Minibinder variants against an HTH arsR-type domain-containing protein

The target was an HTH arsR-type domain-containing protein from Actinomycetes.

Target sequence: MPDSVSPSPHQLRALAHPARLRMLGLLRAHGPQTASSLAQQLGLNTGATSYHLRQLAQHGFIEDDPGRGNGRERWWRAKHTSTTVDAEEVSTPQERDQVEAYLQTVVTIYQQQLQRAVEERPLLPAPWRRASTFSDFHHRLTPEHAEQLTAKLEEWLSGLPEDDDPSAARFVVQISAFPYPGAVPPRDDLPEDDLPEDN

Starting binder: MTKEELERKLASLQAQIRETRQQIHDLQMYMLHSNGPEEGTDEEEGERNRAALRALMRRLAQLHKRAWETKQAIKALS

The predicted pose of the binder on its target:
């Protein structure tokens, strides 16, 4: 199974939907599932969930899981383990808008996951509380060194082995790395805005 | 503009930033929690919601750029 997909702009439009990103994430993290199972996990009805899964399949993100179909319920599996977006390779303003909307949707999902994680933390057994962290780091970096940092983190995390043990659980690491907001001047090649003039 | 006028402009831009950010949040929560089965009407609503998100993101970026420019103008008067 391919590790990654690099979506076309058309595919990114389909992914800029928080429910779809959550369904895709659950399939990647926990393996094949049905619409009923995903609906229960997400607090959605099965019909809406089935529609979103069909859209994900139509756009190439998931597929039928062979060997599990039983005629009553369809099992879905993810086709890839991750999504990679190169925002600098899109060519039109509309495509760039779609990348930014996708990234906003990713942030929305990360925020929901993080909130649930902190709410559930008091319920975790001690070994899992010890393994969990809510940390941030601040460094002065050039763009070149920041790029090297993020590449190294991605390489290390993607290479971690999977434990095959009943005591193992799906463990999540979210990485967000960015210049401190407001610290970098805006680029000067943005399109003219359409905001009202003051004065 | 005087420094006081620029500071009022910055405060207005910051308020608009907060309002636009809240609109993005509300739209994303609506999209996340929508339960309706998909029909042709639902697909059209979905496209309108995604287009609205893109428009709000563009507005937010422009508000941030203007806020930055206003901060630089205030700094130049100090």
């Amino acid at each position: 199974m391919p590790d990654s997909v690099s979506p076309s702009p058309h595919q990114l439009r389909a992914l800029a939907h928080p429910a779809r990103l959550r369904m895709l994430g659950l399939l990647r993290a926990h393996g094949p599932q049905t619409a009923s199972s995903l609906a229960q996990q997400l607090g959605l009805n099965t019909g809406a969930t089935s529609y979103h899964l069909r859209q994900l399949a139509q756009h190439g993100f998931i597929e039928d899981d062979p060997g599990r179909g039983n005629g009553r319920e369809r099992w879905w599996r993810a086709k890839h383990t991750s999504t990679t977006v190169d925002a600098e390779e899109v060519s039109t303003p509309q495509e760039r808008d779609q990348v930014e909307a996708y990234l906003q949707t990713v942030v929305t999902i990360y925020q929901q996951q993080l909130q649930r994680a902190v709410e559930e933390r008091p319920l975790l057994p001690a070994p899992w509380r010890r393994a969990s962290t809510f940390s941030d780091f601040h460094h002065r970096l050039t763009p070149e060194h920041a790029e090297q940092l993020t590449a190294k983190l991605e390489e290390w995390l993607s290479g971690l082995p999977e434990d095959d043990d009943p005591s193992a659980a799906r463990f999540v690491v979210q990485i967000s790395a960015f210049p401190y907001p407001g610290a970098v001047p805006p680029r000067d090649d943005l399109p003219e805005d359409d905001l009202p003039e003051d004065n | 503009m005087t420094k006081e006028e620029l500071e009022r402009k910055l405060a207005s831009l910051q308020a608009q930033i907060r309002e636009t950010r809240q609109q993005i949040h509300d739209l994303q929560m609506y999209m996340l929690h929508s339960n309706g089965p998909e029909e042709g009407t639902d697909e059209e609503e979905g496209e309108r919601n995604r287009a609205a998100l893109r428009a709000l993101m563009r507005r937010l970026a422009q508000l941030h750029k203007r806020a930055w420019e206003t901060k630089q103008a205030i700094k130049a008067l100090s």

All structures and binding effects here were inferred by computation, not observed in experiments.

1. Swapping binder Arg50 to Tyr, in helix 2, seemed to help predicted binding. The arginine had sat near target Arg20, whereas the tyrosine rested against target Arg13 and Ala16. Trading charge repulsion for aromatic packing probably suited this basic patch. This candidate became the parent.

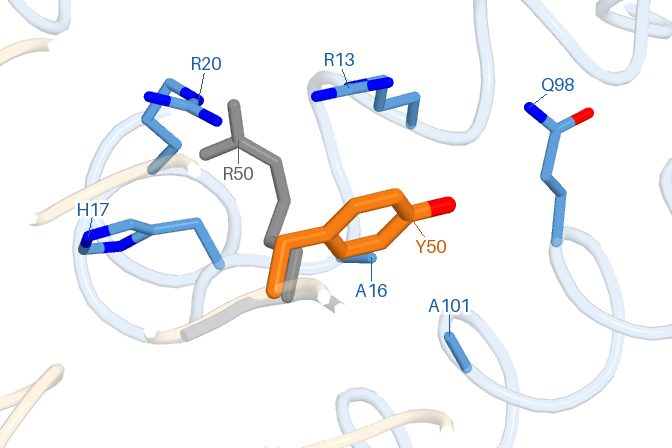
Arg50 to Tyr, with the old side chain gray, the new one orange, and target residues including Arg13, Ala16 and Arg20 blue. In every panel, a dashed line is a polar contact in that particular model; the text goes by what most predictions agree on, which may be fewer bonds.

2. The Gln28 to Arg candidate showed far poorer predicted binding than the parent. The helix 1 glutamine had hydrogen-bonded to target Thr105 and Thr108. The new complex could not be modelled reliably, so a poor fit for the long, charged arginine was only a possible explanation. The parent stayed.

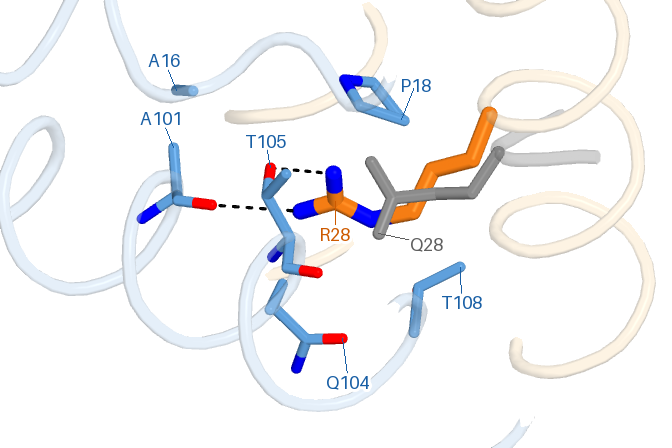
Gln28 to Arg, with target Pro18, Thr105 and Thr108.

3. With Asp42 to Phe, predicted affinity was far higher than the parent's. The helix 2 aspartate had made no lasting contact, while the ring lay against target Ala48 and Tyr51, probably burying nonpolar surface that had gone unused. The swap was carried forward.

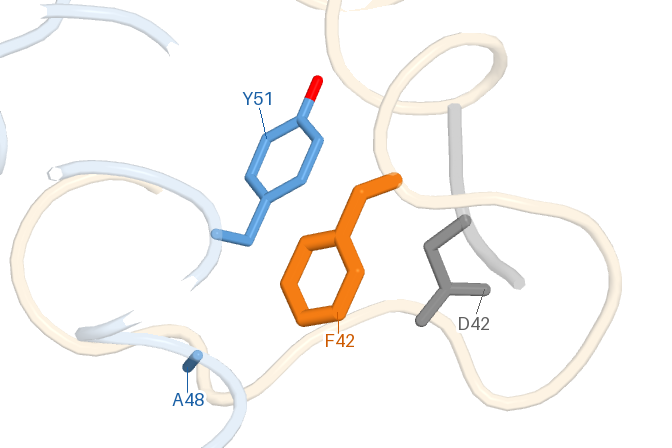
Asp42 to Phe, with target Ala48 and Tyr51.

4. Against the parent, the predicted binding outcome for Ser12 to Lys plus Arg58 to Lys was a wash. In helix 1, Lys12 replaced a hydrogen bond to target Asp198 with a salt bridge. In helix 2, Lys58 only grazed target Asp194, the arginine's salt-bridge partner. The effects may have cancelled, or both been small. Neither swap was kept.

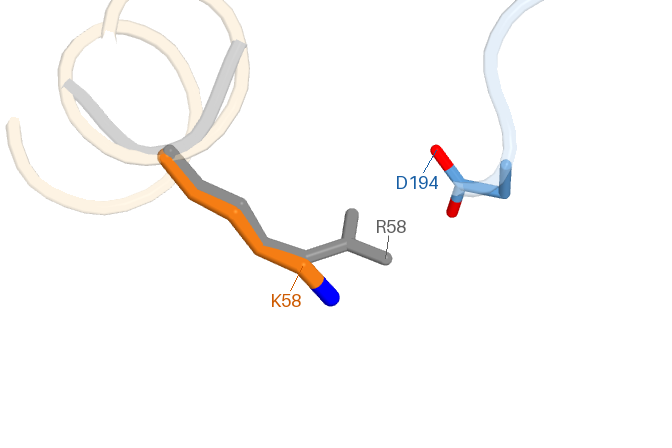
Arg58 to Lys, with target Asp194.

5. Met57 to Leu seemed not to matter for predicted binding. This helix 2 position still met target Ala101 and Gln104 but lost Glu100, while binder Leu53 picked up target Ala101. Either hydrophobic side chain apparently served, and methionine stayed.

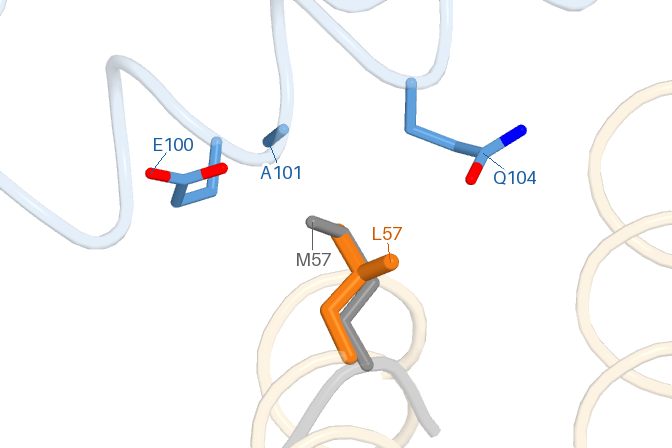
Met57 to Leu, with target Glu100, Ala101 and Gln104.

6. The candidate combining Gln28 to Asn and Tyr50 to Gln showed poorer predicted binding. The shorter Asn28 kept the hydrogen bond to target Thr108 but lost that to Thr105. Gln50 exchanged ring packing against target Arg13, Ala16 and Ala101 for hydrogen bonds to the Arg13 and Ala16 backbone. Either swap could have been responsible, and both were dropped.

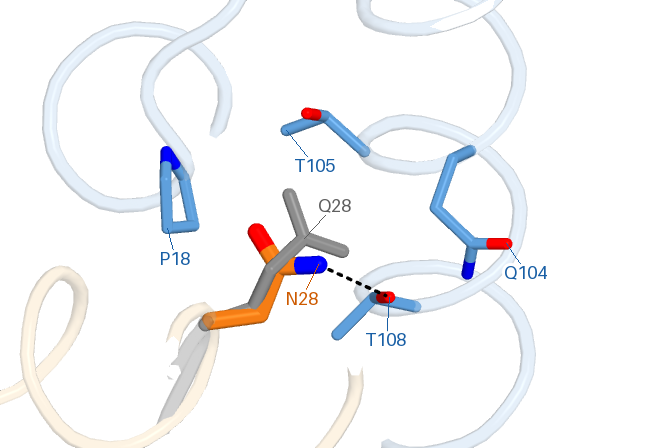
Gln28 to Asn, with target Pro18, Thr105 and Thr108.

7. For Gln16 to Lys, in helix 1, modelled affinity was similar to the parent's. Glutamine had only brushed target Asp198, and lysine did little more against Asp198 and Asn199, probably too little for its charge to count. The parent was unchanged.

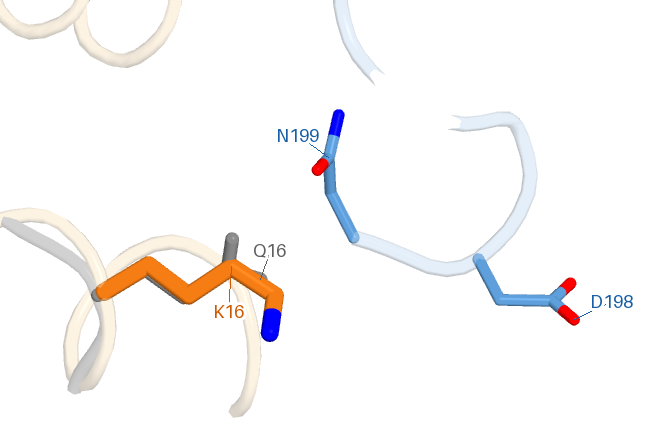
Gln16 to Lys, with target Asp198 and Asn199.

8. The computed binding outcome for Tyr50 to Phe was neither a gain nor a loss. The ring stayed against target Arg13 and Ala101 and touched Gln98 instead of Ala16. This suggested that the ring mattered more than the hydroxyl. Tyrosine was retained.

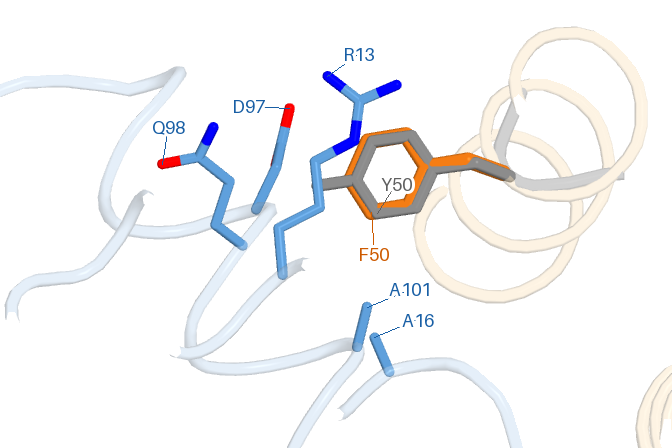
Tyr50 to Phe, with target Arg13, Ala16, Gln98 and Ala101.

9. Asn35 to Tyr, in the loop between the binder's helices, seemed to hurt predicted binding. Asparagine had nestled against target Leu44 and Asn45 and hydrogen-bonded to the Asn45 backbone. Tyrosine held Asn45 only through its own backbone, suggesting that the bulky ring fitted poorly. The swap was discarded.

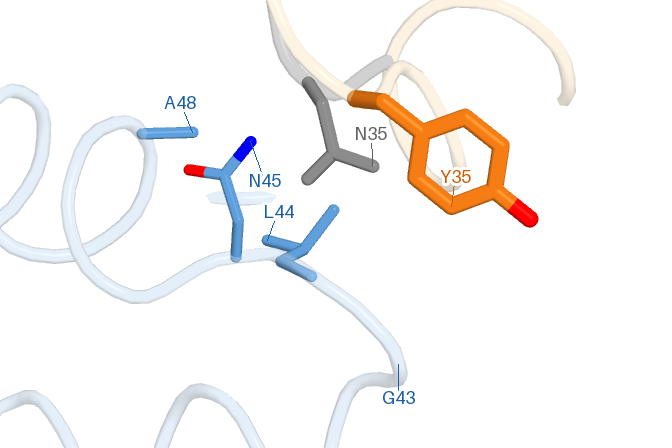
Asn35 to Tyr, with target Leu44 and Asn45.

10. The candidate with Ala52 to Glu and Met57 to Leu showed essentially unchanged predicted binding. Position 52, in helix 2, had no stable target contact with either side chain. Leu57 again kept target Ala101 and Gln104 and lost Glu100. Neither swap was adopted.

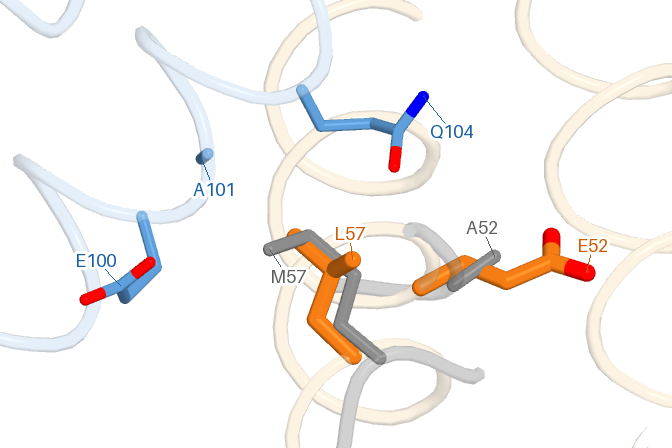
Met57 to Leu and Ala52 to Glu, with target Glu100, Ala101 and Gln104.

11. With Leu32 to Tyr, in helix 1, expected affinity was lower than the parent's. Tyrosine kept leucine's contacts with target Pro18 and Ala19, reached Leu44, and hydrogen-bonded to Arg22 and the Leu42 backbone. However, binder Gln28, Met29 and Asn35 lost packing against target Thr108, Gln112 and Leu44, respectively. The larger ring probably displaced its neighbours, and leucine stayed.

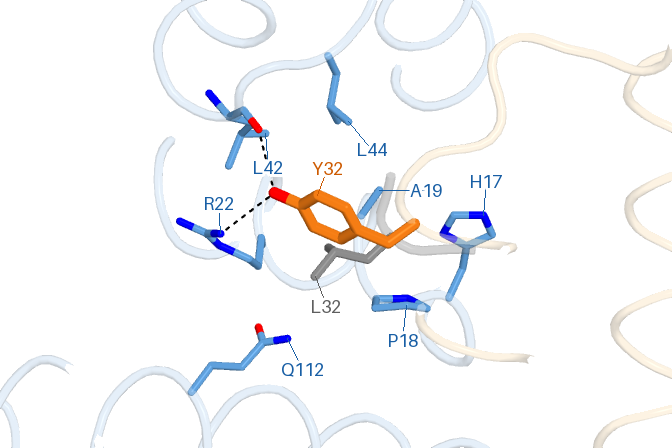
Leu32 to Tyr, with target Pro18, Ala19, Arg22, Leu42 and Leu44.

12. Relative to the parent, the predicted binding outcome for Asn35 to His plus Arg66 to Lys was a loss. His35 still touched target Leu44 and hydrogen-bonded to Asn45, but no longer packed against the latter. In helix 2, Lys66 stayed against target Leu195 but lost arginine's salt bridge to Asp193 and its hydrogen bonds to the Leu195 and Pro196 backbone. Losing the guanidinium may have mattered, but neither swap was tested alone. Both were dropped.

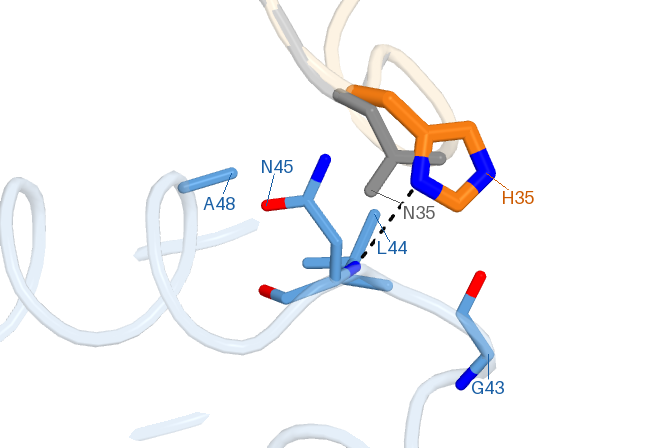
Asn35 to His, with target Leu44 and Asn45.

13. Gln16 to Arg seemed to make no difference to modelled binding. A glancing contact with target Asp198 became a salt bridge, while binder Arg66 lost its hydrogen bond to the target Pro196 backbone. A charge pair so near the target's chain end may have been worth little. The parent stood.

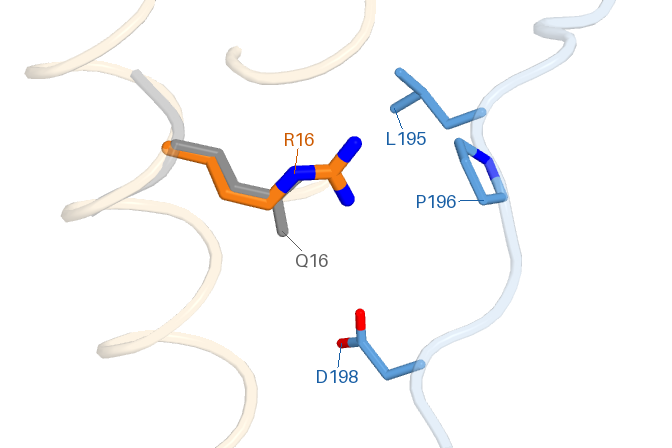
Gln16 to Arg, with target Leu195, Pro196 and Asp198.

14. The Lys65 to Ile candidate showed about the same predicted binding as the parent. Lysine, in helix 2, had lain against target Pro186 and Leu190, while isoleucine reached only Leu190. Neither the charge nor the extra reach appeared essential. The swap was not kept.

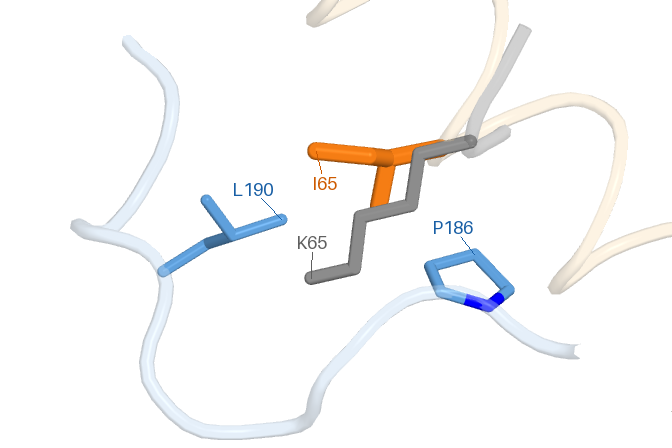
Lys65 to Ile, with target Pro186 and Leu190.

15. For Leu63 to Trp, in helix 2, computed affinity was similar to the parent's. Both side chains leaned on target Leu195, and the large indole found no additional partner. Leucine remained.

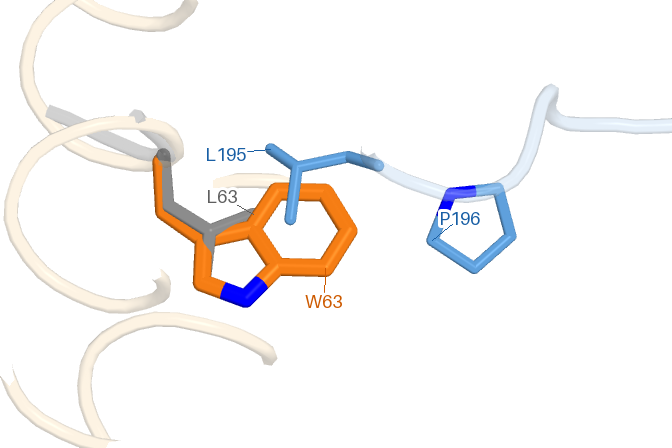
Leu63 to Trp, with target Leu195 and Pro196.

16. Compared with the parent, Arg58 to Trp came out even in predicted binding. The salt bridge to target Asp194 gave way to packing against Leu190 and Pro191, so nonpolar contact may have compensated for the lost charge pair. Arginine stayed.

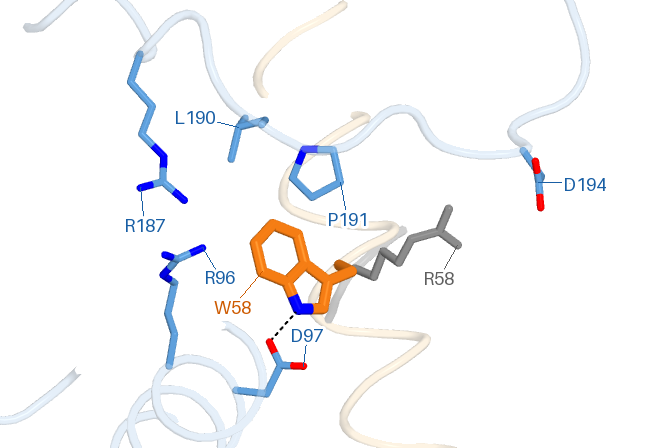
Arg58 to Trp, with target Leu190, Pro191 and Asp194.

17. Gly46 to Asp plus Arg54 to Val, both in helix 2, seemed to help predicted binding. Glycine had lacked a consistent partner, whereas Asp46 formed a salt bridge with target Arg20 and both touched and hydrogen-bonded to Tyr51. Val54 stayed against target Asp97 but gave up arginine's salt bridge there. The new acid plausibly suited the basic patch, although neither swap could be credited alone. Both were carried forward.

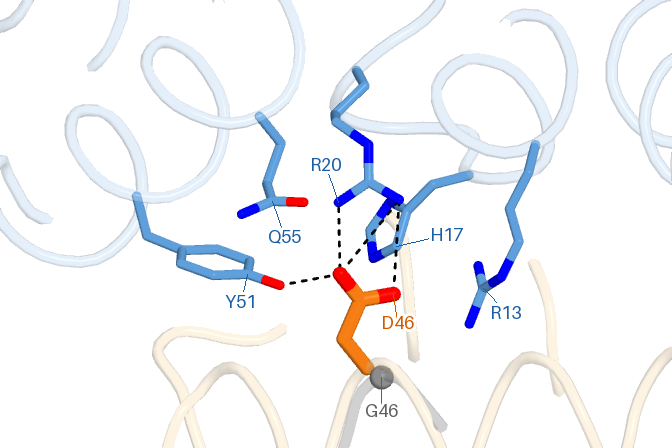
Gly46 to Asp, with target Arg13, Arg20 and Tyr51.

Candidate 17 ranked best overall, with predicted binding far better than that of the starting binder. It carried Asp42 to Phe, Gly46 to Asp, Arg50 to Tyr and Arg54 to Val.

Final binder: MTKEELERKLASLQAQIRETRQQIHDLQMYMLHSNGPEEGTFEEEDERNYAALVALMRRLAQLHKRAWETKQAIKALS

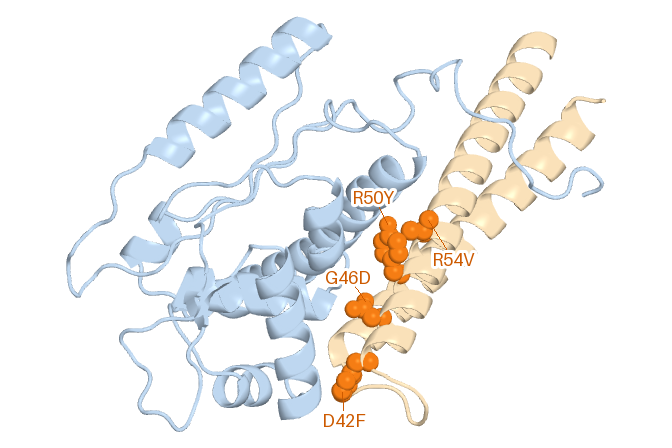
The whole final complex, with the target pale blue, the binder pale orange, and side chains differing from the start as orange spheres.

The predictions favored aromatic side chains on binder helix 2: phenylalanine at 42 against target Ala48 and Tyr51, and tyrosine or phenylalanine at 50 against target Arg13. Near target Arg20, they disfavored arginine at binder position 50 and favored aspartate at 46, tested only alongside valine at 54. Elsewhere, they favored keeping binder Gln28 for hydrogen bonds to target Thr105 and Thr108, aliphatic Leu32 against target Pro18 and Ala19, and compact, polar Asn35 beside target Leu44 and Asn45. Arginine at 28 and tyrosine at 32 or 35, all larger replacements, were the clearest swaps to avoid.

Along the target's acidic tail, added positive charge or hydrophobic bulk brought no predicted gain. Binder Arg66 looked worth keeping for its salt bridge and hydrogen bonds to that tail, though the evidence came only from a paired swap.